# Mutating a minibinder against a Helotiales stress-response A/B barrel domain-containing protein

Target sequence: MAPILHIALYTFKSSLTATEIKESTKNMLLLKERCIHPETGKPYILSMVAGPNLVPDSPYAGGYTHALMMMFGSKADWLYYTKEDPAHTEFMRENKDWEGGCVIDIGGDEE

Starting binder: SLAADPNRLKLALVIELVGRYGKKLTPSRMERRFTPAFAEAFIARHGLSPEDQAAARRDFPVGREEIRQLREASDRARR

All structures, gains and losses described here are computational estimates, not measurements.

## V14F and L70Y

V14F with L70Y was likely a setback relative to the starting binder, which served as the first reference. Binder Val14, in helix 1, had rested on target Ile7 and Met69, while Leu70, in helix 4, met target Pro3, Leu5 and Met71. The variant could not be placed reliably on the target. Either aromatic ring may have crowded its hydrophobic patch, and both mutations were dropped.

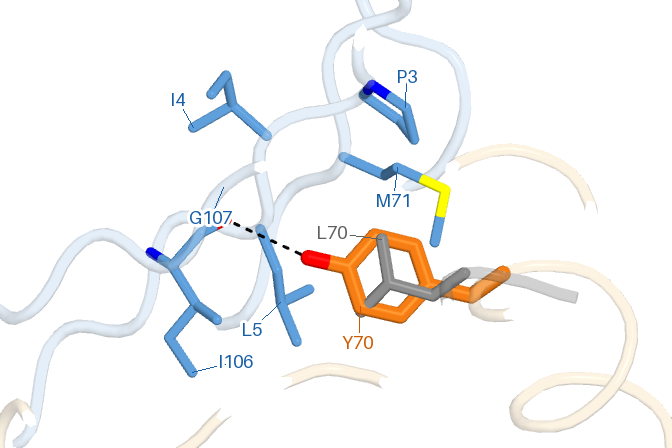
L70Y near target Pro3, Leu5 and Met71, with the old side chain gray, the new one orange and target residues blue. Throughout, dashed lines are the polar contacts of just the one model drawn; the text follows the consensus of the predictions, so the two can differ.

## R8I, G19A and L70W

The binder with R8I, G19A and L70W was expected to bind far less avidly than the reference. In helix 1, Arg8 had lain against target Leu54, and Gly19 had only grazed target Tyr60. No dependable complex emerged. Tryptophan might have been too large for the site of binder Leu70, but the other two mutations could equally have been responsible.

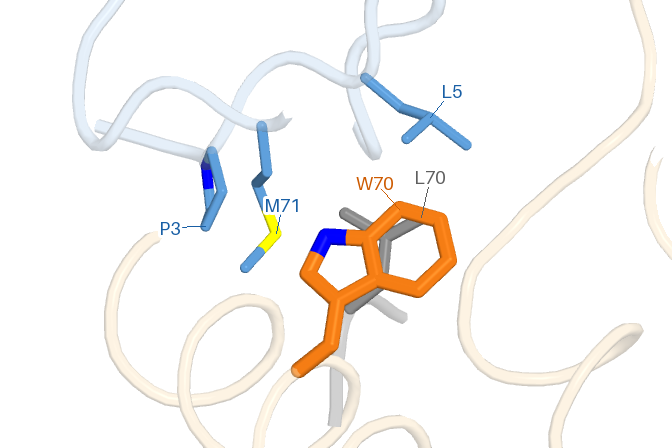
L70W beside target Pro3, Leu5 and Met71.

## R8L, A12G and R45K

The R8L, A12G and R45K variant was a weaker predicted binder than the reference, and its position on the target was uncertain. Of the three original residues, only Arg8 had a steady partner, target Leu54. Leucine lacks arginine's reach, and glycine tends to destabilize helices, so A12G may also have loosened helix 1.

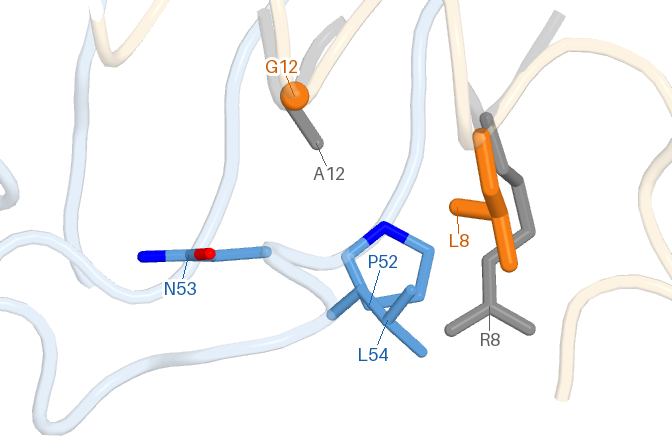
R8L and A12G near target Pro52, Asn53 and Leu54.

## A12S, G19R and L70H

The predicted effect of A12S, G19R and L70H was much stronger binding. Where binder Ala12 had made no lasting contact, serine hydrogen-bonded to target Asn53 and the backbone of Leu54. Binder Arg19 reached target Leu9, Ala61, Gly62 and Tyr64, filling space that glycine had left empty. In helix 4, His70 touched target Pro3, Met71 and Ile106 and hydrogen-bonded to the backbones of Pro3 and Ile106.

Elsewhere, binder Val18 gained target Ile7 and binder Arg45 gained target Tyr60, although binder positions 30 and 70 lost target Leu5. Each mutation added plausible interactions, so none could take sole credit. This variant became the reference.

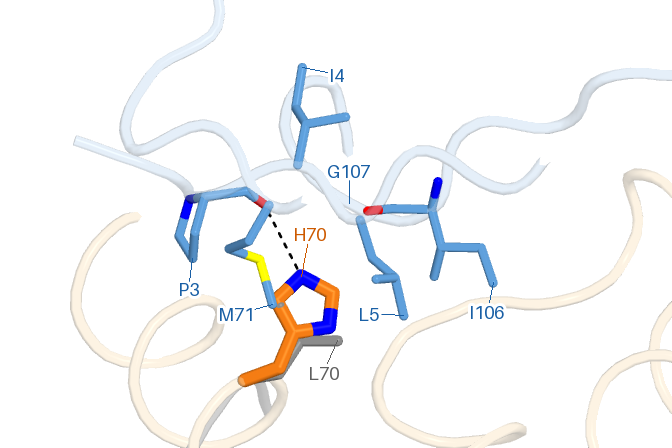
L70H among target Pro3, Leu5, Met71 and Ile106.

## H46F and S74Q

With H46F and S74Q, modelled engagement of the target fell sharply. Binder His46, in helix 3, had leaned on target Val55, and Ser74, in helix 4, had just brushed target Pro3. The variant had no trustworthy binding arrangement. Phenylalanine removed histidine's polar atoms beside a target loop, but that change could not be separated from the longer side chain at 74.

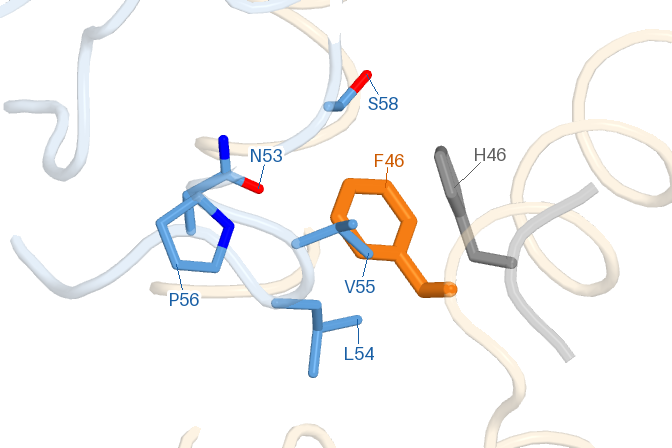
H46F near target Val55 and Ser58, with the variant laid onto the earlier design's pose.

## I15V, E16R and F42H

I15V, E16R and F42H together were likely a large setback, and the model could not settle on a complex. Binder Ile15 had nestled among target Leu9, Asn53, Ala61, His66 and Ala67. Binder Glu16 had hydrogen-bonded to target Ser58 and touched Tyr60, while Phe42, in helix 3, covered target Leu54 and Val55. Shrinking the first, reversing the charge of the second and making the third polar could each have been costly.

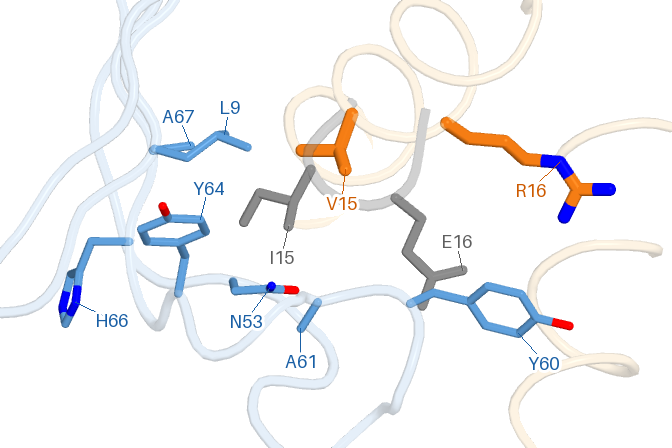
I15V and E16R near target Leu9, Asn53, Tyr60 and Ala61.

## I15L and P27R

The binder carrying I15L and P27R was predicted to hold the target much less tightly than the reference, with no reliable placement. Leucine matches isoleucine in size but branches differently, which may not have suited the site of binder Ile15. Pro27, in helix 2, had sat against target Ile106 and Gly107, where a flexible, charged arginine would be a poor mimic of its compact ring.

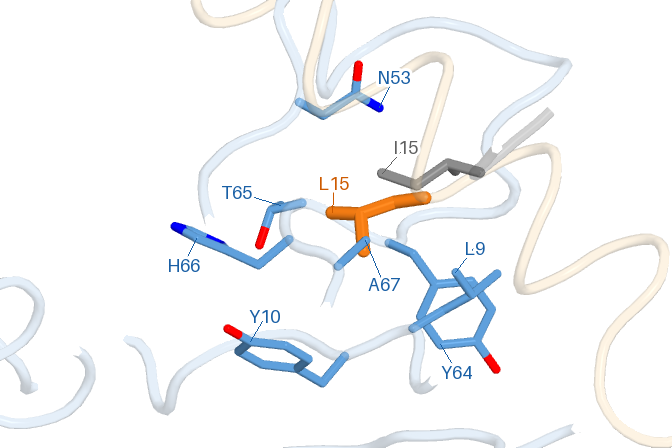
I15L near target Leu9, Asn53 and Ala67, with the variant superimposed on the earlier design's pose.

## K10V, S12F and A55T

The K10V, S12F and A55T variant was a far weaker computed binder, and its docking remained unresolved. Binder Lys10 had stretched to target Met69, a distance valine might not span. Phenylalanine could not reproduce the side-chain hydrogen bonding of binder Ser12 at target Asn53 and Leu54. Ala55, in helix 4, had no regular partner on the target.

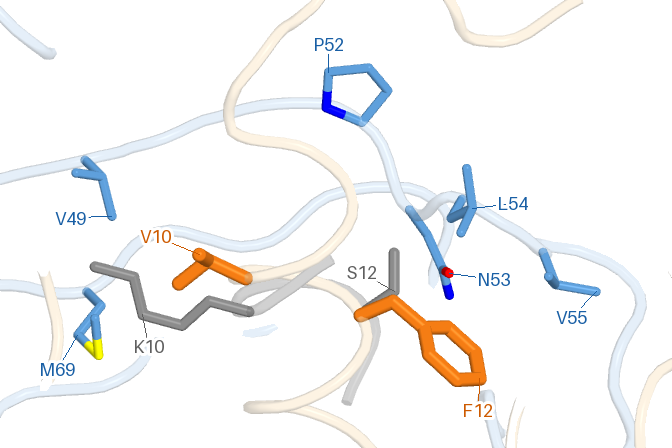
S12F and K10V near target Asn53, Leu54 and Met69.

## N7M and V14I

The expected effect of N7M and V14I was much weaker binding. Both helix 1 positions kept their partners: Met7 met target Val49, and Ile14 met target Ile7 and Met69. However, binder Arg8 lost target Leu54, binder Glu16 lost its hydrogen bond to target Ser58, and binder Arg19 lost target Leu9. Binder Met30 and His70 gained target Leu5, but this did not compensate. The added bulk may have nudged helix 1 out of position.

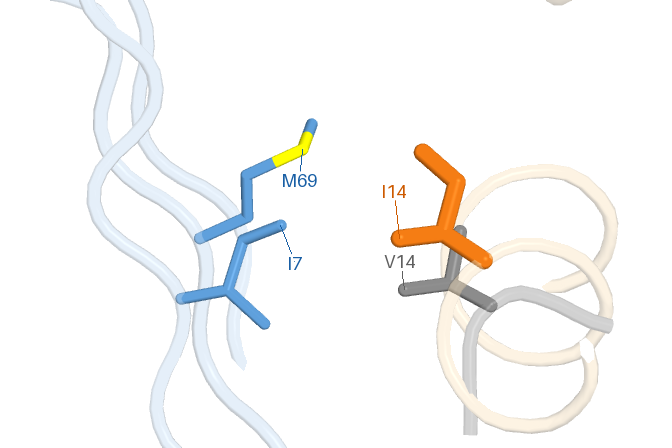
V14I against target Ile7 and Met69.

## S12K and I15V

Under S12K and I15V, predicted binding dropped steeply, and no convincing complex formed. Lysine replaced the short hydroxyl side chain that had tied binder position 12 to target Asn53 and Leu54, while valine took a carbon from the well-surrounded Ile15. This was the second loss involving I15V, though it was never tested alone.

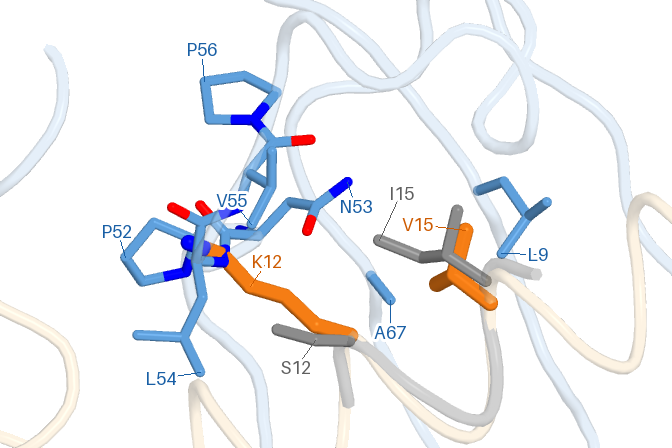
I15V and S12K near target Leu9, Asn53 and Leu54, with the variant overlaid on the earlier design's pose.

## D5N, P27V and H70Q

D5N, P27V and H70Q probably amounted to a major step backward. Binder Asn5, in a loop, only skimmed the target, as aspartate had. Binder Val27 touched target Leu5 instead of Ile106 and Gly107. Binder Gln70 retained only target Met71, giving up histidine's backbone hydrogen bonds and its contacts with Pro3 and Ile106.

Binder Arg8 also lost a hydrogen bond to the backbone of target Pro52, and binder Leu11 and Arg45 lost target Met69 and Tyr60, respectively. The two rings, at 27 and 70, may have helped hold the whole binder in register.

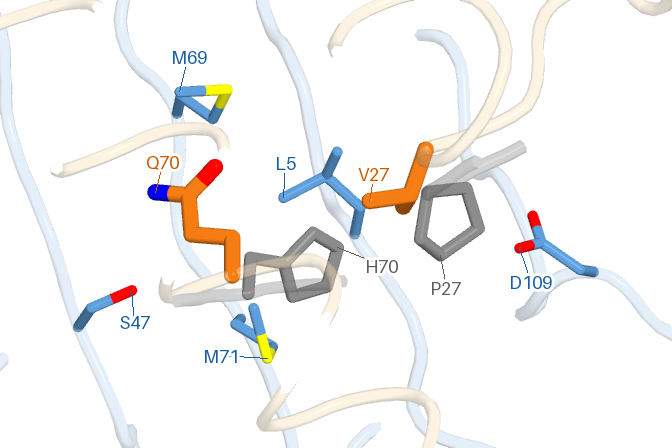
H70Q and P27V near target Leu5 and Met71, with the old binder laid onto the new pose.

## L11M, E16Y and K23F

The binder with L11M, E16Y and K23F was expected to bind far less avidly, and its pose was doubtful. Binder Leu11 had fitted over target Ala50, Gly51, Ala67 and Met69, a largely small-residue surface that flexible methionine might fill less neatly. E16Y removed the carboxylate that had bonded to target Ser58. Lys23, in a binder loop, had made no consistent contact.

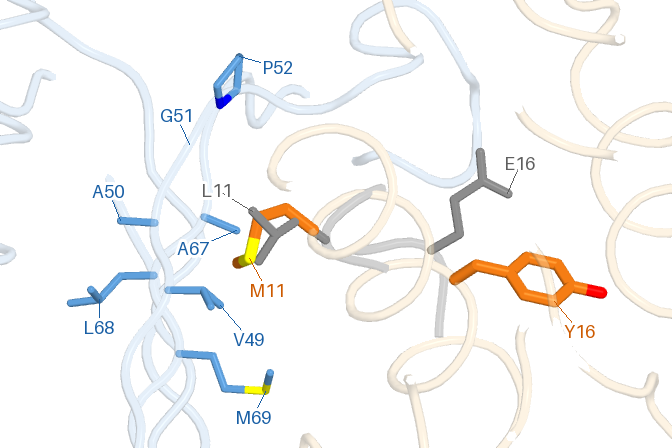
L11M and E16Y, with target Ala50, Gly51, Ala67 and Met69.

## D5E and A77I

The D5E and A77I variant was a much weaker predicted binder than the reference. Binder Glu5 made fuller contact with target Pro52, and Ile77, in helix 4, kept alanine's partners, target Met1 and Ala2. Yet two hydrogen bonds disappeared, from binder Arg8 to the backbone of target Pro52 and from binder Glu16 to target Ser58. These changes did not clearly explain so large a loss.

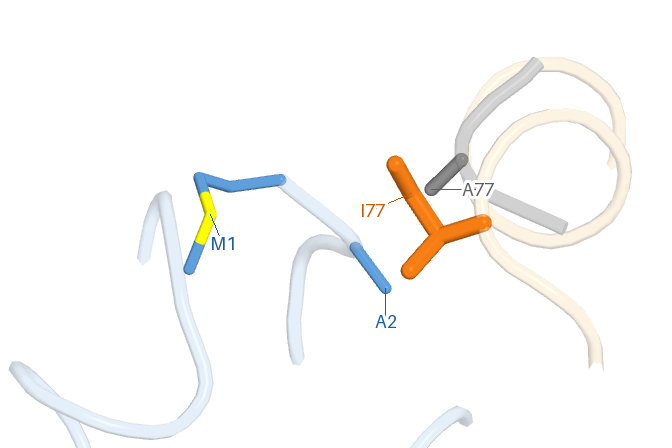
A77I beside target Met1 and Ala2.

## I15F and V18L

The computed result of I15F and V18L was much weaker binding, with no well-defined complex. Binder Val18 had contacted target Ile7, Leu9 and Ile104, one helical turn from Ile15, which shared target Leu9. Enlarging both neighbors may have kept helix 1 from lying flush against the target's strands.

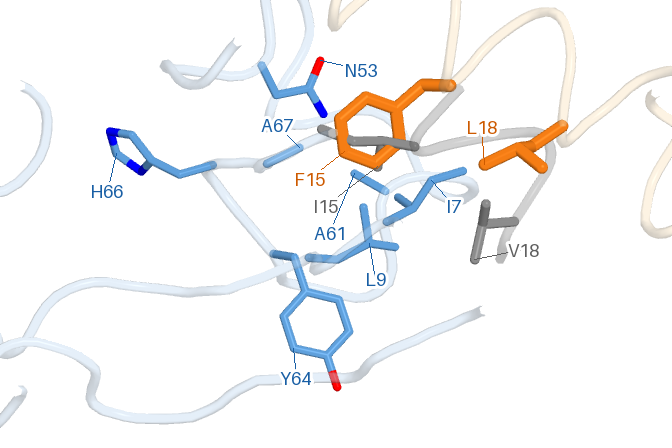
I15F and V18L near target Ile7, Leu9 and Ala67.

## S12I, K23R and A73V

With S12I, K23R and A73V, computed engagement was greatly reduced, and the binder's location was unclear. Isoleucine removed the hydroxyl of binder Ser12, and valine added bulk where Ala73, in helix 4, had met target Pro3. K23R was a conservative change with no contact to lose. All three variants replacing Ser12 had now fared badly, consistent with a preference for a small polar residue there.

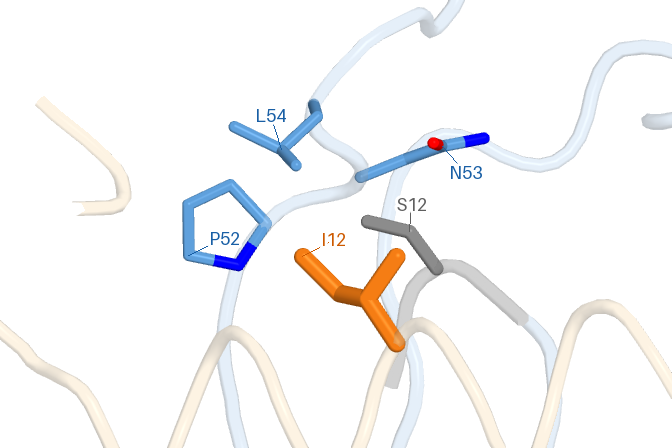
S12I near target Pro52, Asn53 and Leu54, with the variant placed on the earlier design's pose.

## H70F and S74N

H70F with S74N was likely an improvement. Binder Phe70 gave up histidine's hydrogen bonds but spread over target Pro3, Ile4, Leu5, Met71 and Ile106, a nonpolar cluster well suited to its ring. Binder Asn74 touched target Pro3 and hydrogen-bonded to the backbones of Pro3 and Gly108, perhaps taking over histidine's polar role.

Binder Leu9 also gained target Leu54, binder Met30 regained target Leu5, and binder His46 bonded to target Ser58. Neither mutation could be credited on its own, and this variant became the reference.

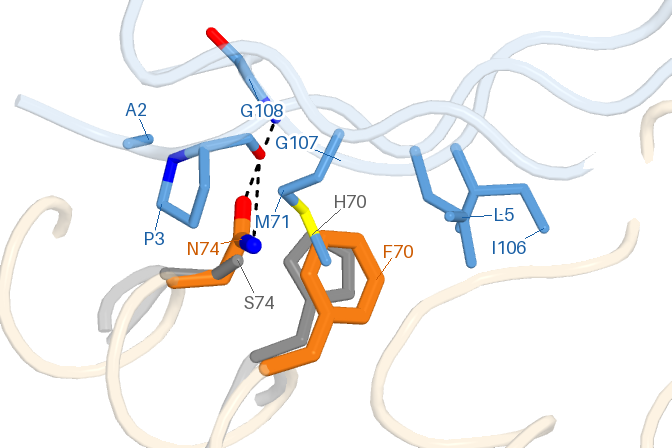
H70F and S74N near target Pro3, Leu5, Ile106 and Gly108.

## E66M and Q69L

The binder with E66M and Q69L was predicted to bind less avidly than the reference. Neither helix 4 position had a steady target contact before or after, so any effect was presumably indirect. Binder Arg8 gained a hydrogen bond to the backbone of target Asn53, and binder Asn74 reached target Gly107. Against this, binder Leu9 lost target Leu54, binder Ser12 sat less closely against target Asn53, and binder His46 lost its bond to target Ser58. The reference was kept.

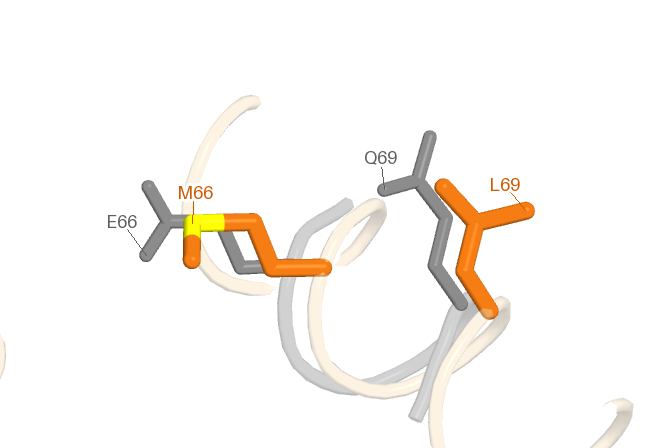
E66M and Q69L, with no target residue close enough to be drawn.

## The final design

The best design was the H70F and S74N variant, which differed from the start by A12S, G19R, L70F and S74N. It had a confidently modelled interface and was predicted to bind far better than the starting binder.

Final binder: SLAADPNRLKLSLVIELVRRYGKKLTPSRMERRFTPAFAEAFIARHGLSPEDQAAARRDFPVGREEIRQFREANDRARR

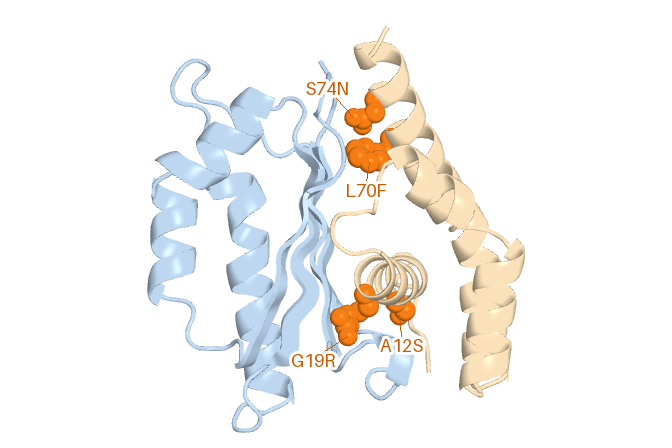
The final complex, with the target pale blue, the binder pale orange and side chains that differ from the start as orange spheres.

## What this target wants from a binder

The predictions favored a closely fitted hydrophobic face on helix 1. Binder Leu11, Val14, Ile15 and Val18 covered a target surface that included Ile7, Leu9, Ala67, Met69 and Ile104. Around that core, they favored a small hydrogen-bonding residue at binder position 12 for target Asn53 and Leu54, glutamate at 16 for target Ser58, and a long arginine at 19 reaching toward target Tyr64. Binder Arg8, Phe42 and His46 flanked the target's Leu54 and Val55 loop.

At a second patch, around target Pro3, Leu5, Met71 and Ile106, the predictions favored phenylalanine or histidine at binder position 70, with Pro27 nearby. Phenylalanine paired with asparagine at 74 did best, combining nonpolar coverage with hydrogen bonds to the target backbone.

Variants with tyrosine, tryptophan or glutamine at binder position 70 were disfavored, as were those with bulky residues at 12, a reshaped helix 1 core, or hydrophobic replacements at the noncontacting positions 66 and 69. Because every variant combined mutations, these preferences are inferences. Overall, the predictions favored leaving the helix 1 core intact while adding contacts around it and at the second patch.